# Mutating an antibody Fv against a helix-turn-helix regulator

The target was a helix-turn-helix transcriptional regulator from a Saprospiraceae bacterium.

Target sequence: MQDYNNLINQLKARKEELSLTQEQIADRMQTERVRVNELFSPKKTNMTVKTLLKLCKALNVTIQINPNSTKSSLT

Starting heavy (HC) and light (LC) variable domains, each numbered sequentially: VH: QVQLVQSGAEVKKPGSSVKVSCKASGGTFSNYTISWVRQAPGQGLEWMGGIFPGDGSTNYAQKFQGRVTITADESTSTAYMELSSLRSEDTAVYYCARPHEEYSPNQYGVWGKGTTVTVSS VL: QSVLTQPPSVSAAPGQKVTISCSGSSSNIGFYYVSWYQQLPGTAPKLLIYDDDDRPSGIPDRFSGSKSGTSATLGITGLQTGDEADYYCGTPQEGQKGAVVFGGGTKLTVL

Co-folded model of the target and the binder:
């Protein structure tokens, strides 16, 4: 649950960085504004991978898989 | 299994109105935009408008603005399209359609079989 | 009015490959996902491709979609006489939720 919330919080931060409204995200995703509101709701506990990828595309970000490793203090 | 069942064929006179129904089954009606697309004889597909029953919001193609009214009745899982001031050019098959999945309302995965509306004097 | 341009007709022999183009602009194909619809004679349209290149369940993999810039392409391999139909591309229209702007359609003949 915490990892899901951390992911959503990063996407919320990206939304604020881009100064996008939920309606603008909905237009980019080609979905209803209520769906975008649901995806950002603290009550939402999951989404399909397909939906996550569409949300990421609307926010102009990608998901990277990083192996667990030693902390990098120079990056 | 999601199905869209449309009302039967209509013959109308110029200047009158037609109201076509589209009953959804096998899914959550409020989750999906219902869109209306028409096809005149020998012609292509033309989007008319749609309604999201979850909040009642509607959108209409500019060509039909002022002549089309789309409504939904959540209690019967039925959407309606009413086209007024009919002309002979409105003779067409009228389809309702629903999205393939709830997060992409503009990719029509389920279609009604169509309702033929004939406008003749 | 449609701003998506398709050839009015294409043809090929059974077993061959055909492509159907859909040309648009940066404000439609270049920005939004493309869908493709098959309409067999006397029937309602059927979703063939969504999200540019995904197939709904039940659509065989000999149907494919692709996009480059402002142009989308439907590919059909192993042509069968049952593939004779009208094919439409579609995109969303900015500011109109649930909307589809359809191409003019392409009639496929299998000879």
């Amino acid at each position: 649950m915490q990892d899901y919330n951390n992911l959503i919080n990063q996407l919320k931060a990206r939304k604020e960085e881009l100064s996008l409204t939920q309606e603008q995200i909905a237009d980019r995703m080609q979905t209803e504004r209520v769906r975008v509101n649901e995806l950002f709701s603290p009550k939402k506990t999951n989404m399909t991978v397909k939906t996550l990828l569409k949300l990421c595309k609307a926010l102009n970000v990608t998901i990277q898989i990083n192996p667990n490793s030693t902390k990098s203090s120079l990056t | 299994q999601v199905q869209l069942v449309q009302s039967g064929a209509e013959v109308k006179k110029p200047g009158s109105s037609v109201k076509v129904s589209c009953k959804a089954s096998g899914g959550t009606f409020s989750n999906y935009t219902i869109s209306w697309v028409r096809q005149a004889p020998g012609q292509g597909l033309e989007w008319m408008g749609g309604i999201f029953p979850g909040d009642g919001s509607t959108n209409y193609a500019q060509k039909f603005q002022g002549r089309v009214t789309i409504t939904a009745d959540e209690s019967t899982s039925t959407a309606y399209m009413e086209l007024s001031s009919l002309r002979s050019e409105d003779t067409a098959v009228y389809y309702c359609a629903r999205p393939h999945e709830e997060y992409s309302p503009n990719q029509y995965g389920v279609w009604g079989k169509g309702t033929t509306v004939t406008v003749s004097s | 009015q449609s701003v998506l341009t398709q050839p009015p007709s294409v043809s090929a022999a059974p077993g061959q490959k055909v492509t159907i183009s859909c040309s648009g602009s940066s404000s439609n194909i270049g920005f939004y996902y493309v869908s493709w619809y098959q309409q067999l004679p006397g029937t309602a349209p059927k979703l063939l491709i969504y999200d540019d290149d995904d197939r709904p369940s039940g659509i065989p993999d000999r149907f494919s979609g692709s996009k480059s810039g402002t142009s989308a392409t439907l590919g059909i391999t192993g042509l069968q006489t049952g593939d004779e139909a009208d094919y439409y591309c579609g995109t969303p229209q900015e500011g109109q939720k649930g909307a589809v702007v359809f191409g003019g359609g392409t009639k496929l003949t299998v000879l």

All structures and mutational effects described here came from computational prediction rather than measurement.

## HC Ser104Arg

HC Ser104Arg was predicted to be deleterious relative to the starting design, which remained the running best. The serine, in CDR-H3, had hydrogen-bonded to target Lys54. Arginine may have brought unwelcome bulk and positive charge near that lysine, but the variant could not be placed reliably on the target.

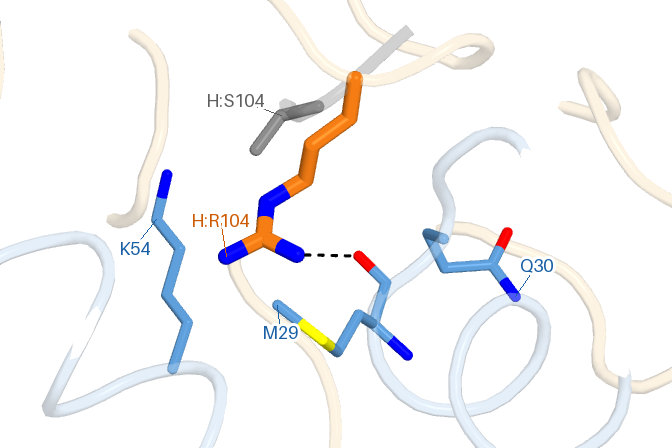
HC Ser104Arg near target Met29, Gln30 and Lys54, with the old side chain gray, the new one orange and target residues blue. Here and below, any dashes link polar atoms that lie close in one sampled model; a bond that most other predictions lack is treated as absent in the text.

## LC Phe31Val and Pro92Glu

Together, LC Phe31Val and Pro92Glu reduced predicted binding and were dropped. Phe31 in CDR-L1 had only grazed target Arg28, while Pro92 in CDR-L3 had rested against target Gln30. The variant's binding geometry was uncertain, and the effects of the smaller side chain and the new charge could not be separated.

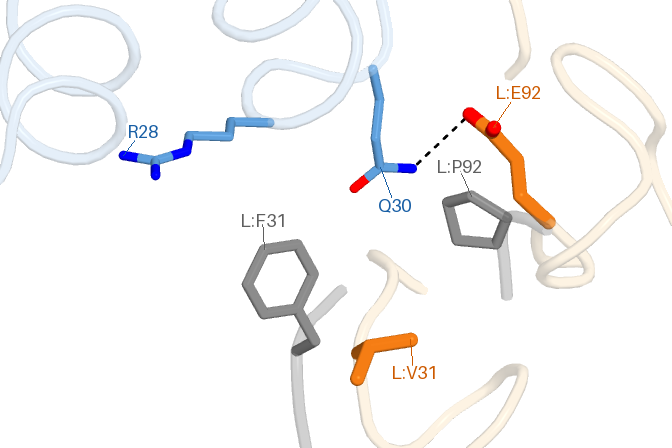
LC Phe31Val and Pro92Glu with target Arg28 and Gln30.

## LC Tyr33Asp

With LC Tyr33Asp, the Fv was predicted to bind more weakly, so the starting design stayed. This CDR-L1 tyrosine had lain against target Lys57. Aspartate can pair with lysine, but no dependable arrangement of the complex emerged to show such a pairing or to explain the decline.

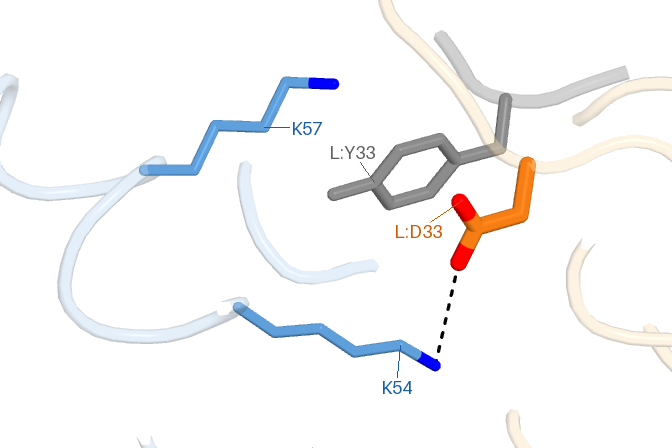
LC Tyr33Asp beside target Lys54 and Lys57.

## LC Gly98Arg

LC Gly98Arg improved predicted binding and became the running best. Glycine at this CDR-L3 position had made no consistent contact, whereas arginine formed a salt bridge with Glu32 in a target loop. Giving that acidic residue a long, positively charged partner probably outweighed the accompanying loss of packing between HC Tyr103 and target Thr51.

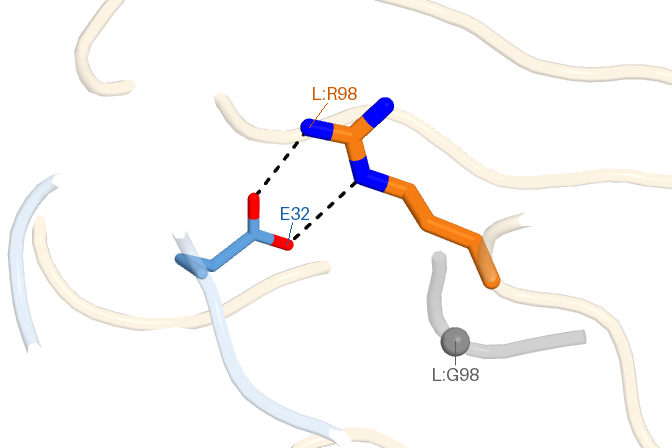
LC Gly98Arg with target Glu32.

## HC Tyr103Lys

Predicted binding was reduced by HC Tyr103Lys, which was set aside. In the running best, this CDR-H3 tyrosine lay against target Arg35 and Leu39, hydrogen-bonded to Glu38 and used its backbone to bond to Thr31. Lysine merely brushed target Met29, Gln30, Thr31 and Thr51, apparently a poor substitute here. Target Lys50 also switched its salt bridge from LC Asp53 to LC Asp51.

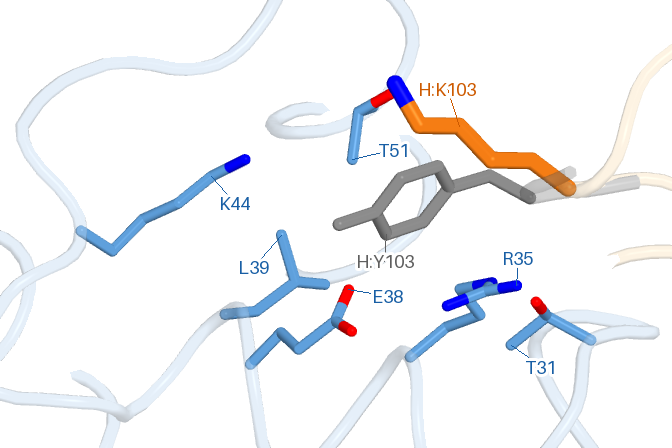
HC Tyr103Lys among target Thr31, Arg35, Glu38, Leu39, Lys44 and Thr51.

## HC Tyr103Asp

HC Tyr103Asp was also predicted to be deleterious and was not kept. The backbone hydrogen bond to target Thr31 survived, but the short aspartate replaced none of the tyrosine's side-chain contacts. HC Glu102 stopped packing against target Arg35, and target Lys50 again traded LC Asp53 for LC Asp51. The backbone bond alone seemed insufficient to make up for these changes.

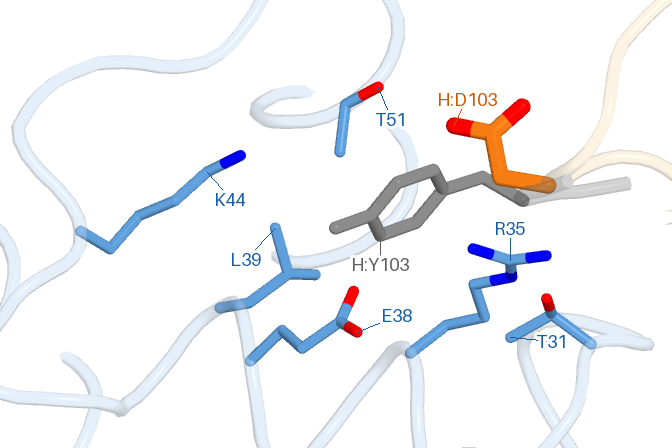
HC Tyr103Asp with target Thr31, Arg35, Glu38, Leu39, Lys44 and Thr51.

## LC Tyr32His

The LC Tyr32His variant was predicted to bind more weakly than the running best and was discarded. The smaller CDR-L1 ring still sat against target Gln30. Elsewhere, HC Tyr103 regained target Thr51 and HC Asn106 bonded to Gln30, but target Lys50 lost its packing with LC Asp51 and its salt bridge with LC Asp53. These mixed changes offered no clear explanation.

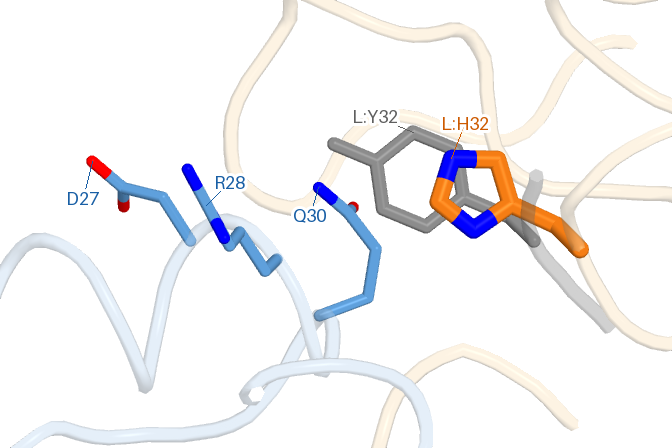
LC Tyr32His near target Asp27, Arg28 and Gln30.

## HC Phe52Asn and Tyr103Gln

Combining HC Phe52Asn with Tyr103Gln greatly reduced predicted binding, and neither was retained. Phe52 in CDR-H2 had covered target Glu32 and Val34, while Tyr103 had met Arg35, Glu38 and Leu39. Exchanging both rings for smaller polar amides may have removed too much packing surface, although the modelled complex was too uncertain to confirm this.

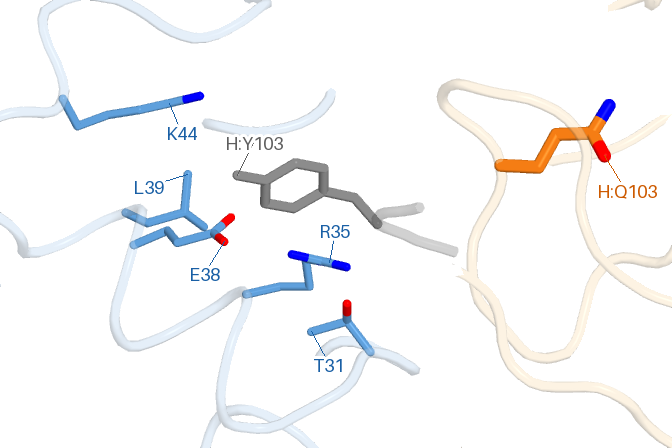
HC Tyr103Gln, laid onto the earlier design's pose, with target Thr31, Arg35, Glu38, Leu39 and Lys44.

## LC Phe31Val and Thr91Leu

The pair LC Phe31Val and Thr91Leu was predicted to be deleterious, leaving the running best in place. Phe31 had formed a backbone hydrogen bond to target Lys57, which valine only skimmed. Position 91 in CDR-L3 made no lasting target contact with either side chain. HC Tyr103 regained target Thr51, but LC Asp53 lost its salt bridge to target Lys50. Looser contact with the lysines was a plausible cause, though an indirect effect of the leucine remained possible.

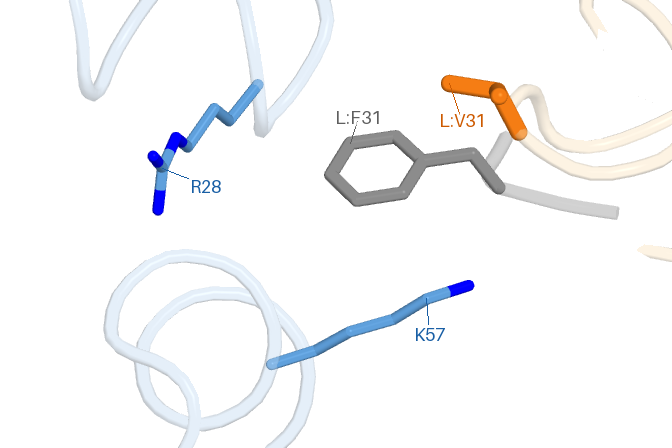
LC Phe31Val with target Arg28 and Lys57.

## LC Gly30Ala and Tyr32Trp

With LC Gly30Ala and Tyr32Trp, the Fv was predicted to bind far more weakly, and both were dropped. Gly30 had been in marginal contact with target Lys57, and Tyr32 had leaned on target Gln30. Both mutations added bulk to CDR-L1, and alanine also restricts backbone angles. Either might have disturbed the loop, but no trustworthy placement was found.

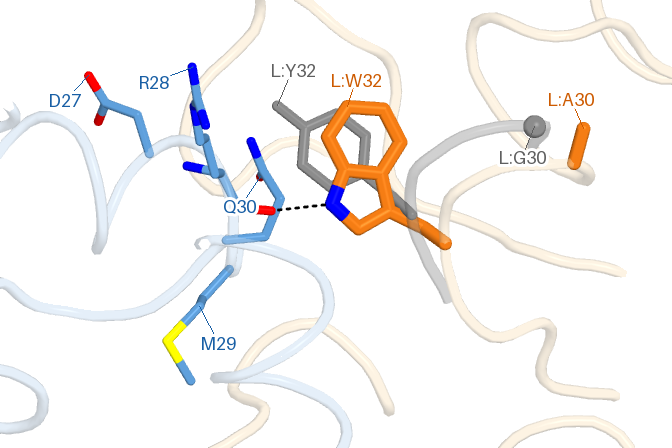
LC Gly30Ala and Tyr32Trp near target Asp27, Arg28, Met29 and Gln30.

## HC Tyr103Asn and Ser104Asn

HC Tyr103Asn with Ser104Asn reduced predicted binding and was not carried forward. Asn104 preserved the hydrogen bond to target Lys54, and Asn103 kept the backbone bond to target Thr31. However, the tyrosine's contacts with target Arg35, Glu38 and Leu39 disappeared, as did the bond from LC Phe31 to target Lys57. The pattern resembled Tyr103Asp, though neither asparagine was tested alone.

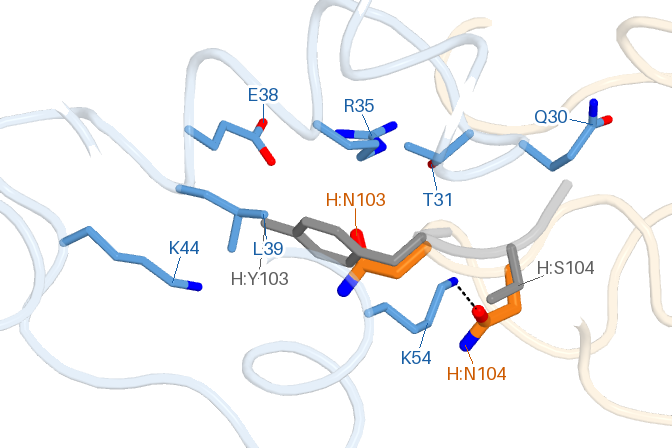
HC Tyr103Asn and Ser104Asn with target Gln30, Thr31, Arg35, Glu38, Leu39, Lys44 and Lys54.

## LC Asp54Tyr

Predicted binding was reduced with LC Asp54Tyr, so the aspartate stayed. Its salt bridge from CDR-L2 to target Lys50 gave way to simple packing, and neighbouring LC Asp53 lost its own bridge to the same lysine. This suggested that Lys50 was better served by negative charge than by an aromatic surface.

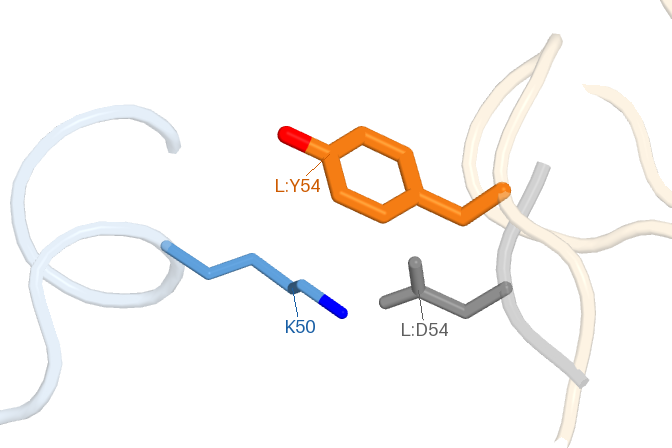
LC Asp54Tyr beside target Lys50.

## HC Phe52Val and LC Tyr33Met

HC Phe52Val together with LC Tyr33Met was predicted to be strongly deleterious, and the running best stood. Phe52 had rested on target Glu32 and Val34, and Tyr33 in this background on target Lys54. Both replacements were hydrophobic but lacked a flat ring, and the variant's position on the target was unresolved. Both variants lacking Phe52 fared very poorly, hinting at its importance, but each carried a second mutation.

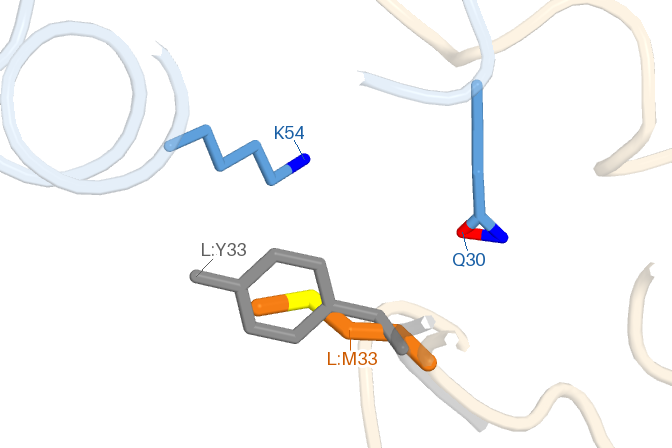
LC Tyr33Met near target Gln30 and Lys54.

## HC Pro105Thr and LC Tyr33Asp

The variant combining HC Pro105Thr and LC Tyr33Asp was predicted to bind more tightly and became the running best. Pro105 in CDR-H3 had packed against target Gln30 and Thr31. Threonine, which unlike proline has a backbone NH and a hydroxyl, made a backbone-to-backbone hydrogen bond with Gln30 and also bonded to Glu32. LC Asp33 replaced packing against target Lys54 with a salt bridge to Lys57.

Nearby, HC Tyr103 recovered target Thr51, while HC Asn106 and LC Tyr32 gained hydrogen bonds to target Gln30 and Asp27, respectively. HC Glu102 lost its packing against target Arg35, and the bonds from HC Ser104 to target Lys54 and LC Phe31 to target Lys57 vanished. Tyr33Asp alone had reduced predicted binding in the starting design, so either its effect depended on context or the threonine outweighed it.

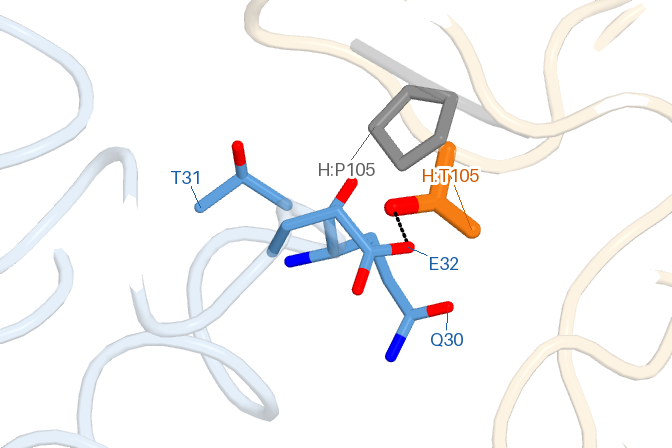
HC Pro105Thr with target Gln30, Thr31 and Glu32.

## HC Tyr103Arg

HC Tyr103Arg left predicted binding essentially unchanged and was not adopted. Arginine kept the backbone bond to target Thr31 but lost the contacts with Arg35, Glu38, Leu39 and Thr51. LC Phe31 gained packing against target Arg28 and a backbone bond to Lys57, while LC Tyr32 let go of target Asp27 and LC Asp33 lost its bridge to target Lys57. The contacts did not explain the neutral result, but the ring was evidently dispensable in this background.

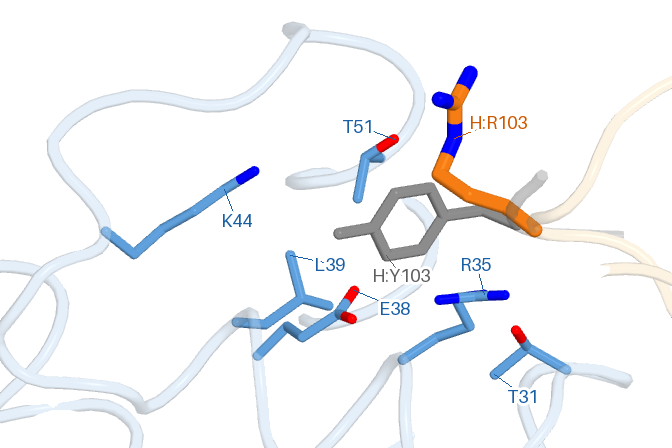
HC Tyr103Arg among target Thr31, Arg35, Glu38, Leu39, Lys44 and Thr51.

## LC Pro92Gly and Lys97Arg

LC Pro92Gly with Lys97Arg was predicted to be beneficial and became the running best. Lys97 in CDR-L3 had formed a salt bridge with target Glu23. Arginine, with its broad guanidinium group, bridged both Glu23 and Glu32, lay along Ala26 and Asp27, and hydrogen-bonded to the Thr31 backbone.

Gly92 largely gave up the proline's contact with target Gln30, but HC Thr105 and Asn106 now packed against that residue. Thr105 exchanged its hydrogen bond to target Glu32 for packing, and the bonds from HC Tyr103 to target Glu38 and LC Tyr32 to target Asp27 were lost. The arginine's wider network offered a plausible explanation, though the glycine may also have helped by relaxing the loop.

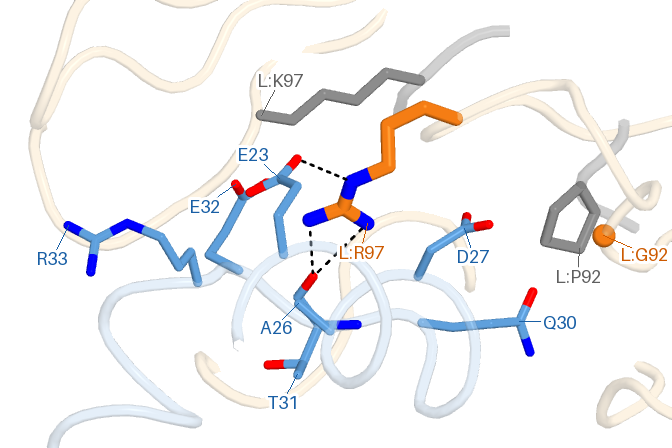
LC Pro92Gly and Lys97Arg with target Glu23, Ala26, Asp27, Gln30, Thr31, Glu32 and Arg33.

## The final design

The best design carried HC Pro105Thr and LC Tyr33Asp, Pro92Gly, Lys97Arg and Gly98Arg. It was predicted to bind far more tightly than the starting Fv, with a confidently modelled interface.

Final sequence: VH: QVQLVQSGAEVKKPGSSVKVSCKASGGTFSNYTISWVRQAPGQGLEWMGGIFPGDGSTNYAQKFQGRVTITADESTSTAYMELSSLRSEDTAVYYCARPHEEYSTNQYGVWGKGTTVTVSS VL: QSVLTQPPSVSAAPGQKVTISCSGSSSNIGFYDVSWYQQLPGTAPKLLIYDDDDRPSGIPDRFSGSKSGTSATLGITGLQTGDEADYYCGTGQEGQRRAVVFGGGTKLTVL

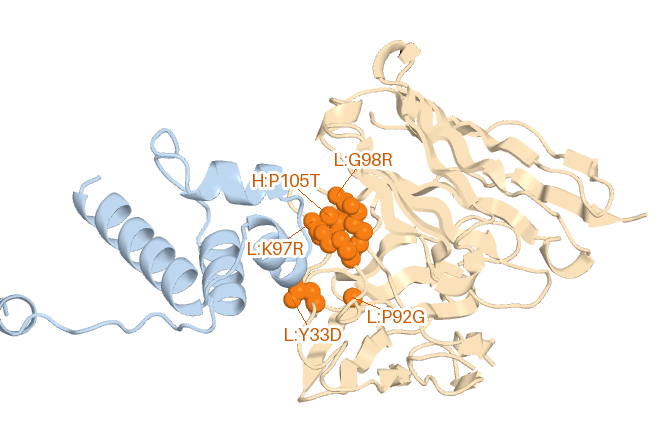
The final complex, with the target pale blue, the binder pale orange and side chains that differ from the start as orange spheres.

## What the predictions favored against this target

The target's Gln30–Glu32 loop lay at the heart of the modelled interface. The predictions favored arginines at LC 97 and 98 facing its Glu32, with Arg97 also reaching helical Glu23. Only Gly98Arg showed its benefit in isolation. Target Gln30 was met by small hydrogen-bonding residues, HC Thr105 and Asn106.

The target's helical lysines suited acidic partners. LC Asp51 and Asp54 paired with target Lys50, while LC Asp51 and, in the final model, Asp33 paired with target Lys54. Aromatic rings supplied packing: HC Phe52 against target Glu32 and Val34, HC Tyr103 against target Arg35, Leu39 and Thr51, and LC Phe31 and Tyr32 around target Arg28.

The predictions argued against removing the charge at LC 54, placing arginine at HC 104, or putting lysine or short polar residues at HC 103, where arginine was tolerated. They also favored keeping LC Tyr32 and, on evidence from paired mutations only, HC Phe52 and LC Gly30 and Phe31. Complementary charge was no guarantee, since Asp33 appeared in an improved variant only alongside other mutations.